# Side-chain changes in a nanobody designed against ParE

The starting design is a 126-residue nanobody modelled against ParE, the toxin of a type II parDE toxin-antitoxin system from Bacillota.

Starting nanobody: QVQLQESGGGLVMTGGSLRLSCAVSGRSLGFYIIAWFRQAPGKEREFVSGMSWSSGTIYSADSVKDRFTISRDKTKNTVYLQMNSLKPEDTAVYYCAAGSLRGINYPDPAGGYTYWGQGTQVTVSS

Target toxin: MRIEISRQAEKDLAKIEMPIRKRIIKELLDLENSLAGKDIKKLKGEIDRWRLRVGDYHIIMTIDQDKVIILVLHIGHRREIYR

A model of the two together, with the target as the first chain:
């Protein structure tokens, strides 16, 4: 799978301190090889919305199986309302 | 690993234009900003303009943002720098560089670049 980062997700990453940003990007890089062993859930009530958890952060993404692309839509702390 | 190769430098008259090209190869390019830097003789290397490969977000130094335009062609794996209204002070070696989003110093993306091309000379004459 190829990972694409949206403009909103890049803005989100820019606000996250570097040590945590490194962890999140490492987990996303690992998804290019395999989804196995990752804390990924399909979100109920939404078409093609998936959540990856990394520590206290949620990564919201879409998975296009036909194009073999994962698009990262936004990233936020699990206790925050996304802005 | 990211590899970068610049081309398109040369000699041009004041007021002229040049387009630089940077051929980019590597894995996981979606996690990188590809940027142009320049270094004049006796001066420190300075950030010119950069573009996030995946998102297309553009960053430009104030000194060039009204004259220089960065763009990319994902099908050719190439980043371009269109330089218009060139001035003698634009004379420098121009470098293409890549920085991972995990290492870029936000909010100013002028630091954190770890892969560099060999450079292309741009000379602007009177």
């Amino acid at each position: 799978m190829r990972i694409e980062i949206s403009r909103q997700a890049e803005k989100d990453l820019a606000k996250i301190e570097m040590p945590i940003r490194k962890r999140i990007i490492k987990e996303l890089l690992d998804l290019e090889n395999s989804l196995a062993g990752k804390d990924i859930k399909k979100l109920k009530g939404e078409i093609d919305r998936w959540r990856l958890r990394v520590g206290d952060y949620h990564i919201i993404m879409t998975i296009d199986q036909d194009k073999v692309i994962i698009l990262v839509l936004h990233i936020g702390h699990r206790r925050e309302i996304y802005r | 690993q990211v590899q970068l190769q610049e081309s398109g430098g040369g000699l041009v008259m004041t007021g002229g234009s040049l387009r630089l090209s940077c051929a980019v190869s590597g894995r996981s390019l979606g996690f990188y900003i590809i940027a142009w830097f320049r270094q004049a003789p006796g001066k420190e290397r300075e950030f010119v303009s950069g573009m996030s490969w995946s998102s297309g977000t553009i960053y430009s130094a104030d000194s060039v943002k009204d004259r220089f335009t960065i763009s990319r062609d994902k099908t050719k794996n190439t980043v371009y720098l269109q330089m218009n209204s060139l001035k003698p002070e634009d004379t420098a070696v121009y470098y293409c560089a890549a920085g991972s989003l995990r290492g870029i110093n936000y909010p100013d993306p002028a630091g954190g670049y770890t892969y560099w091309g060999q450079g292309t000379q741009v000379t602007v004459s009177s």

Numbering is sequential along each chain. In CDR1, F31 rests on a hydrophobic patch formed by toxin I3, I5, I25, L28 and L29. CDR2 runs along the toxin strand at I5, while binder S52, S55, Y59 and Y106 hydrogen-bond to toxin E10. CDR3 covers the helical surface around toxin R21.

All structures and binding effects here are computed, not measured. Each round alters the best design so far, called the template.

## Round 1: G30S and I58E

G30 in CDR1 grazes toxin I3 and I5, and I58 in CDR2 has no stable contact. The pair is predicted to be helpful and enters the template. S30 hydrogen-bonds to the toxin I3 backbone and E58 lies near toxin R7, although S55 trades its backbone bonds for packing. A hydroxyl may suit the strand edge, and an acid the nearby arginine, but their contributions cannot be separated.

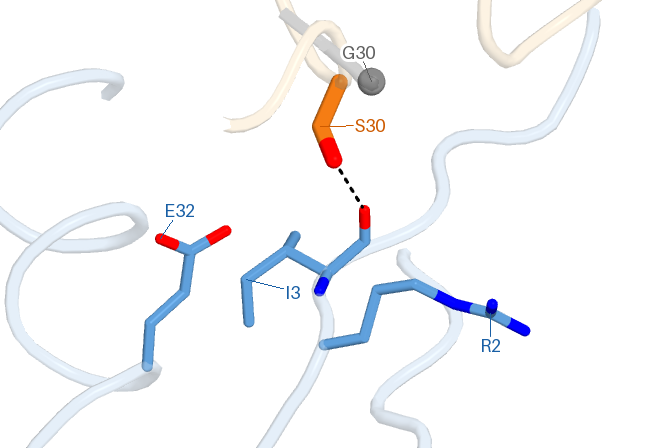
G30S beside toxin R2, I3 and E32, with the old residue gray, the new one orange and the target blue. These views use one predicted model apiece and draw its polar contacts as dashes; a bond that most other predictions lack is treated as absent in the text.

## Round 2: S52D and R102K

S52 in CDR2 bonds to toxin E10, while R102 in CDR3 lies against toxin K22 and I25. The predicted effect is strongly negative, with no reliable placement of the nanobody. Aspartate plausibly replaces a hydrogen bond with repulsion between two acids.

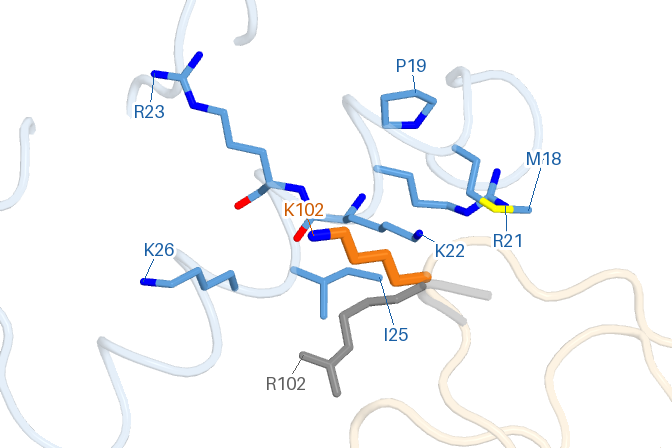
R102K overlaid on the template pose, near toxin K22 and I25.

## Round 3: S28Y, F31P and Y106I

In CDR1, S28 bonds to toxin E32 and F31 covers the hydrophobic patch; Y106 in CDR3 meets toxin A14 and R21. The variant comes out far behind in the prediction, and its position is uncertain. Losing two aromatic contacts, or constraining CDR1 with proline, could be responsible.

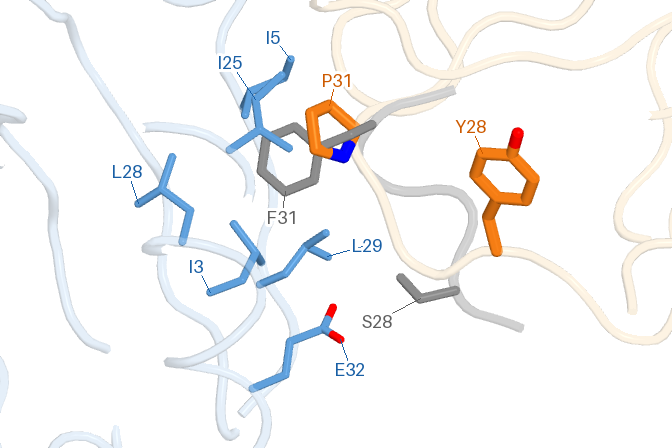
F31P and S28Y overlaid on the template pose, near toxin I3, L29 and E32.

## Round 4: S30P and G56L

S30 bonds to the toxin I3 backbone, and the backbone of G56 in CDR2 bonds to toxin R7. These changes are predicted to be very damaging. No dependable complex emerges, perhaps because proline removes the hydroxyl and leucine strains a turn suited to glycine.

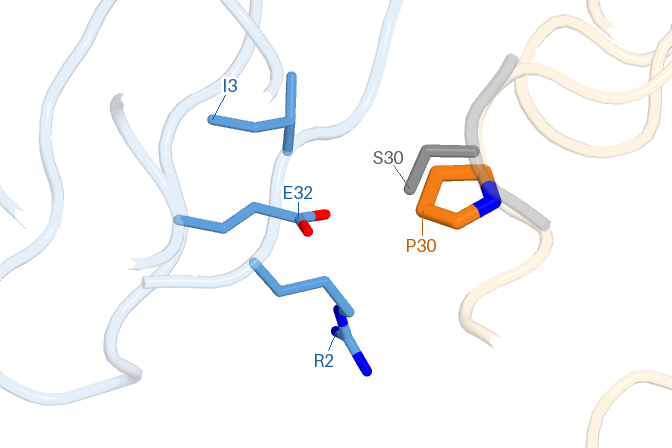
S30P overlaid on the template pose, near toxin R2, I3 and E32.

## Round 5: S30G, S54W and G103S

S30 and CDR2 residue S54 hydrogen-bond along the toxin strand from I3 to I5, while G103 in CDR3 skims toxin M18. The modelled interaction gets much weaker, leaving the geometry unresolved. Two strand-binding hydroxyls disappear, and tryptophan may be too bulky here.

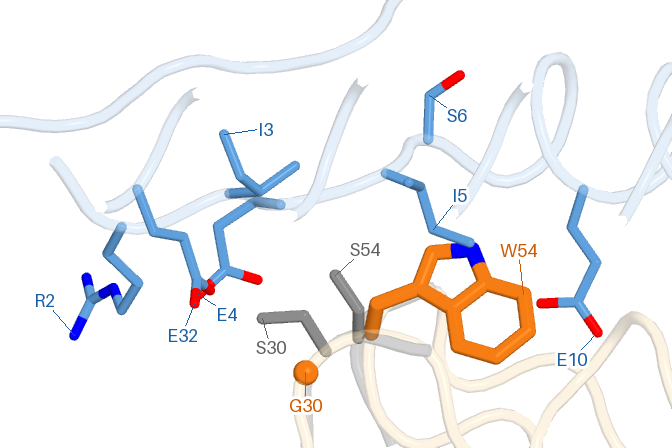
S54W and S30G overlaid on the template pose, along toxin I3, E4 and I5.

## Round 6: I33Y, S55R and T57H

I33 in CDR1 and T57 in CDR2 lightly touch toxin E10, with T57 also near toxin R7. S55 nestles among toxin I5, R7 and E10, bonding to the last. The combination is predicted to be very harmful and yields no trustworthy arrangement. Arginine might crowd this niche and repel toxin R7.

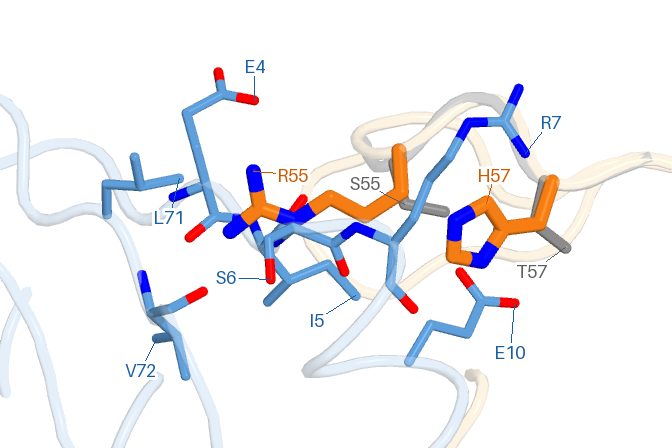
S55R and T57H overlaid on the template pose, near toxin I5, R7 and E10.

## Round 7: S55H, L101T and Y106I

S55 and CDR3 residue L101 contact toxin E10, the L101 backbone bonds to toxin R21, and Y106 leans on toxin A14 and R21. In the prediction, this set falls far behind. Its contacts are uncertain, but crowding at 55 and reduced CDR3 packing are possible causes.

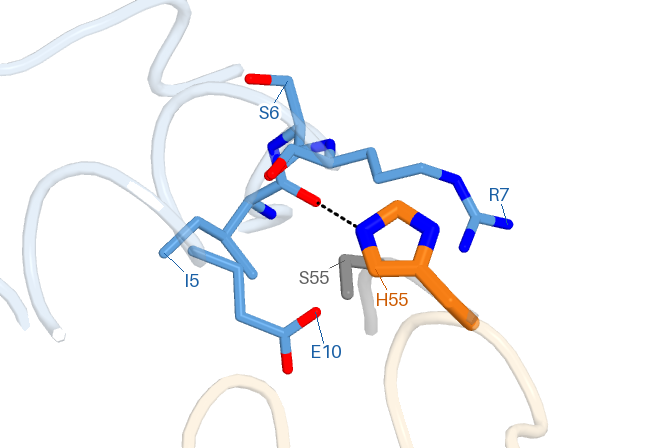
S55H beside toxin I5, S6, R7 and E10.

## Round 8: S30W, I33Y and R102W

S30 bonds to toxin I3, I33 grazes toxin E10, and R102 covers toxin K22 and I25. A large negative effect is predicted. W30 occupies the hydrophobic patch and bonds to toxin E32, W102 adds toxin M18, and Y33 finds no lasting partner. F31 loses toxin I3 and L29, suggesting that W30 competes with it for the same surface.

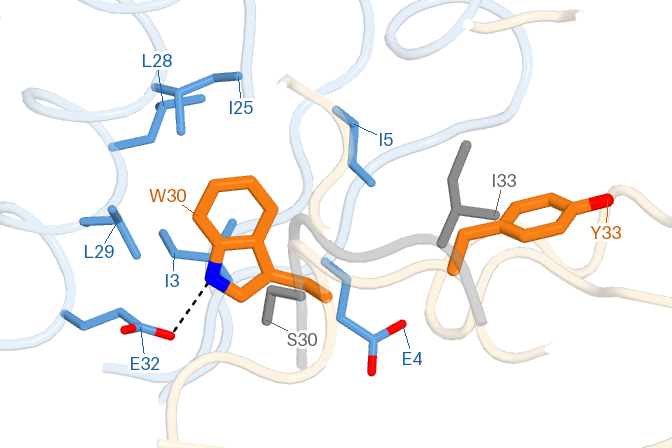
S30W and I33Y with toxin I3, I5, L29 and E32.

## Round 9: S52T, L101W and R102V

S52 and L101 engage toxin E10, and R102 rests on toxin K22 and I25. The modelled interaction gets weaker. T52 and V102 preserve those contacts, and W101 extends to toxin L13 but lacks the backbone bond to toxin R21. Toxin E10 gains a bond from binder T57 and loses one from Y59, a rearrangement that may be unfavorable.

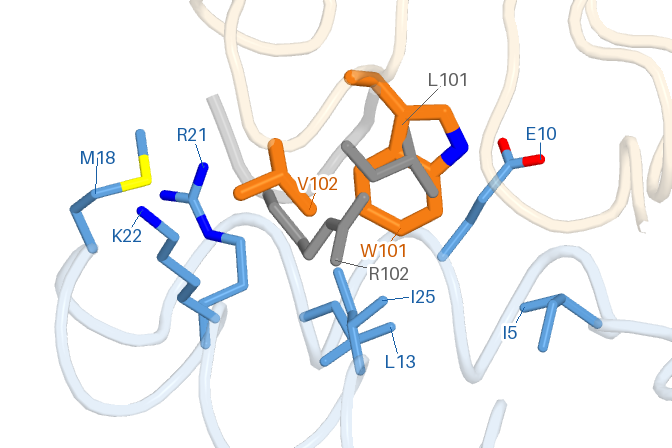
L101W and R102V among toxin E10, L13, K22 and I25.

## Round 10: S30G, R102L and T114D

S30 holds the toxin I3 backbone, R102 meets toxin K22 and I25, and T114 in CDR3 has no regular partner. Together the changes are predicted to be highly damaging. L102 settles against toxin R21 and I25, while G30 only brushes the strand and L101 loses its bond to toxin R21. The missing hydrogen bonds may outweigh a new one between binder R27 and toxin N33.

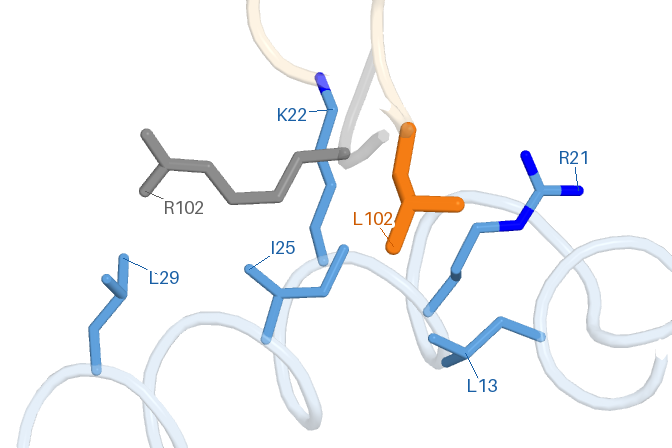
R102L near toxin R21, K22 and I25.

## Round 11: F31L, S55L and T57N

F31 spans the hydrophobic patch, S55 bonds to toxin E10, and T57 skims toxin R7 and E10. This variant comes out well behind in the prediction, without a reliable binding mode. Leucine probably covers less of the patch at 31, and its side chain cannot donate a hydrogen bond at 55.

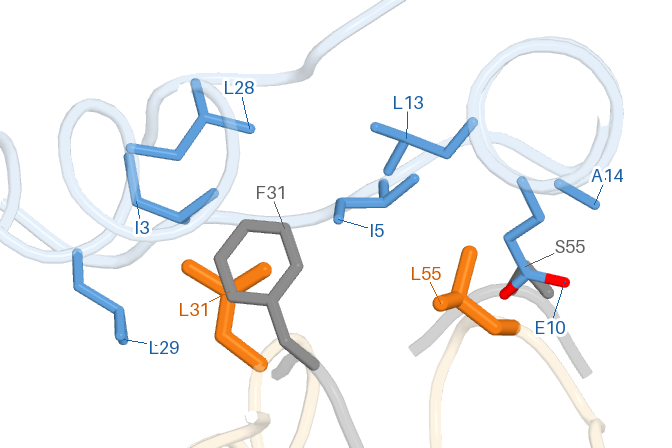
F31L and S55L with toxin I3, I5, E10 and L28.

## Round 12: G99I, R102L and G103W

Within CDR3, G99 has no stable contact, R102 lies on toxin K22 and I25, and G103 grazes toxin M18. The trio is predicted to be advantageous and joins the template. L102 contacts toxin M18, R21 and K22, with a backbone bond to R21. W103 also meets toxin M18, and I104 gains toxin E10 and A14, while I99 stays unengaged and F31 loses toxin I25. Nonpolar cover for the methionine is a plausible benefit. R102L also appeared in round 10, so it does not ensure a gain.

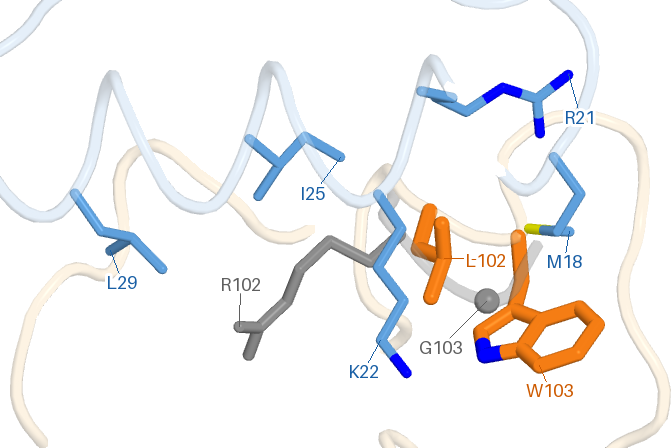
R102L and G103W beside toxin M18, R21 and K22.

## Round 13: S30R, F31Y and L102F

S30 bonds to the toxin strand, F31 sits on the patch, and L102 touches toxin M18, R21 and K22. The predicted effect is sharply negative, and the placement is doubtful. All three side chains grow, and tyrosine may bury a hydroxyl among nonpolar groups.

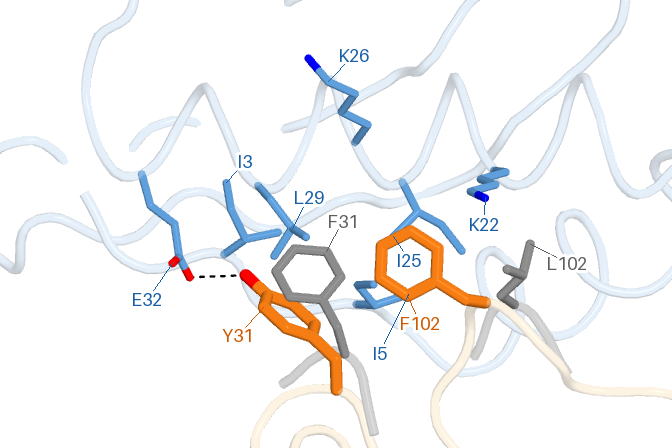
F31Y and L102F near toxin I3, I5, K22 and I25.

## Round 14: L29I, P107Y and P109A

Binder L29 in CDR1 and P107 and P109 in CDR3 make no persistent contact with the toxin. The modelled interaction gets stronger, and this variant becomes the template. The new residues make none either, so contacts do not explain the gain; altered loop flexibility is one possibility.

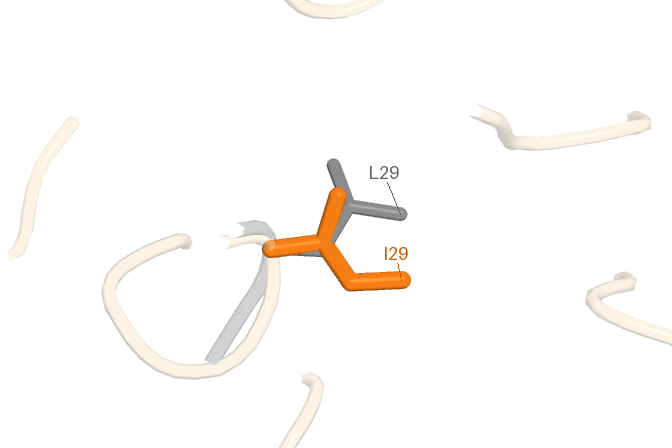
Binder L29I, with no toxin residue close enough to draw.

## Round 15: S52Q, S54R and E58M

In CDR2, S52 bonds to toxin E10, S54 bonds to toxin E4 and I5, and E58 brushes toxin R7. The changes are predicted to be severely harmful, with no convincing complex. Longer side chains may not fit where the serines approach the toxin so closely.

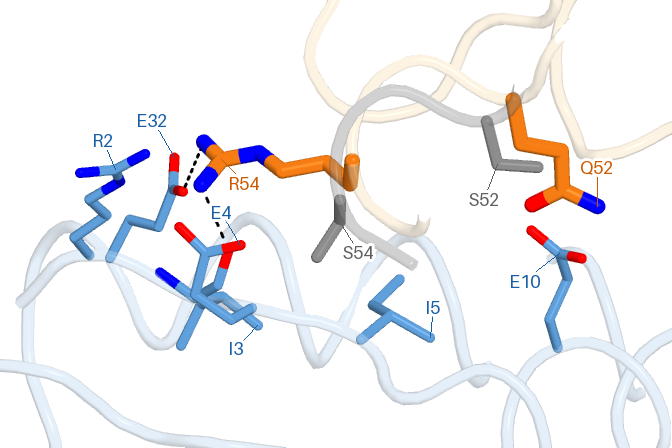
S54R and S52Q near toxin E4, I5 and E10.

## Round 16: S28V, S54H and L101Y

S28 bonds to toxin E32, S54 bonds to toxin E4 and I5, and L101 rests on toxin I5 and E10. The prediction puts this variant far behind. V28 disengages, H54 touches the strand without hydrogen bonds, and S30 switches from toxin I3 to E32. New bonds from Y101 and T57 to toxin E10 apparently cannot offset the looser hold on the strand.

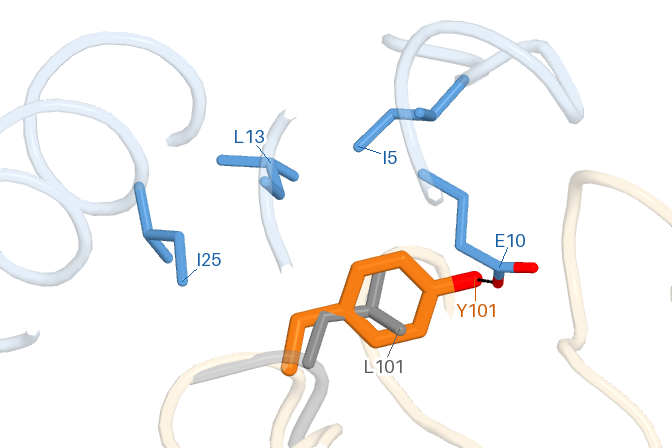
L101Y among toxin I5, E10, L13 and I25.

## The resulting design

The best design comes from round 14 and is far ahead of the start in the prediction. It carries L29I, G30S, I58E, G99I, R102L, G103W, P107Y and P109A.

Final nanobody: QVQLQESGGGLVMTGGSLRLSCAVSGRSISFYIIAWFRQAPGKEREFVSGMSWSSGTEYSADSVKDRFTISRDKTKNTVYLQMNSLKPEDTAVYYCAAISLLWINYYDAAGGYTYWGQGTQVTVSS

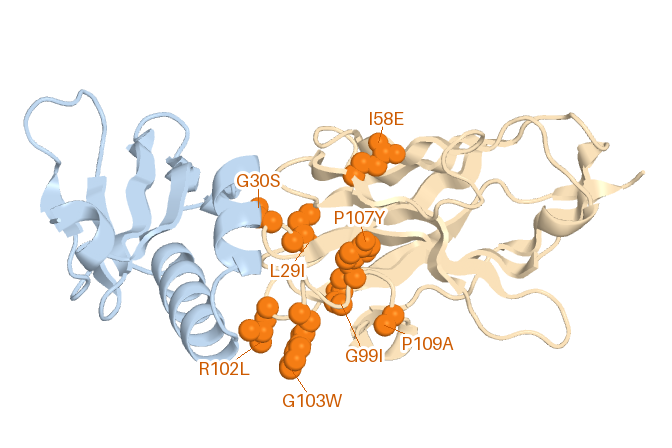
The final complex, with the toxin pale blue, the nanobody pale orange and changed side chains as orange spheres.

## What the predictions favor against ParE

Because every round combines changes, preferences at single positions remain inferences. The predictions favor small hydrogen-bonding side chains on the binder: S30 and S54 along the toxin strand, S52 and S55 at toxin E10, and S28 at toxin E32. Y59 also bonds to toxin E10, G56 and T57 bond to toxin R7, and framework K74 forms a salt bridge with toxin E4.

Nonpolar side chains are favored alongside this network, with F31 on the hydrophobic patch, L101 and I104 beside toxin E10, and L102 and W103 around toxin M18. The predictions argue against combinations that enlarge the CDR2 serines, place an acid at 52, put proline or bulky residues at 30, or replace F31.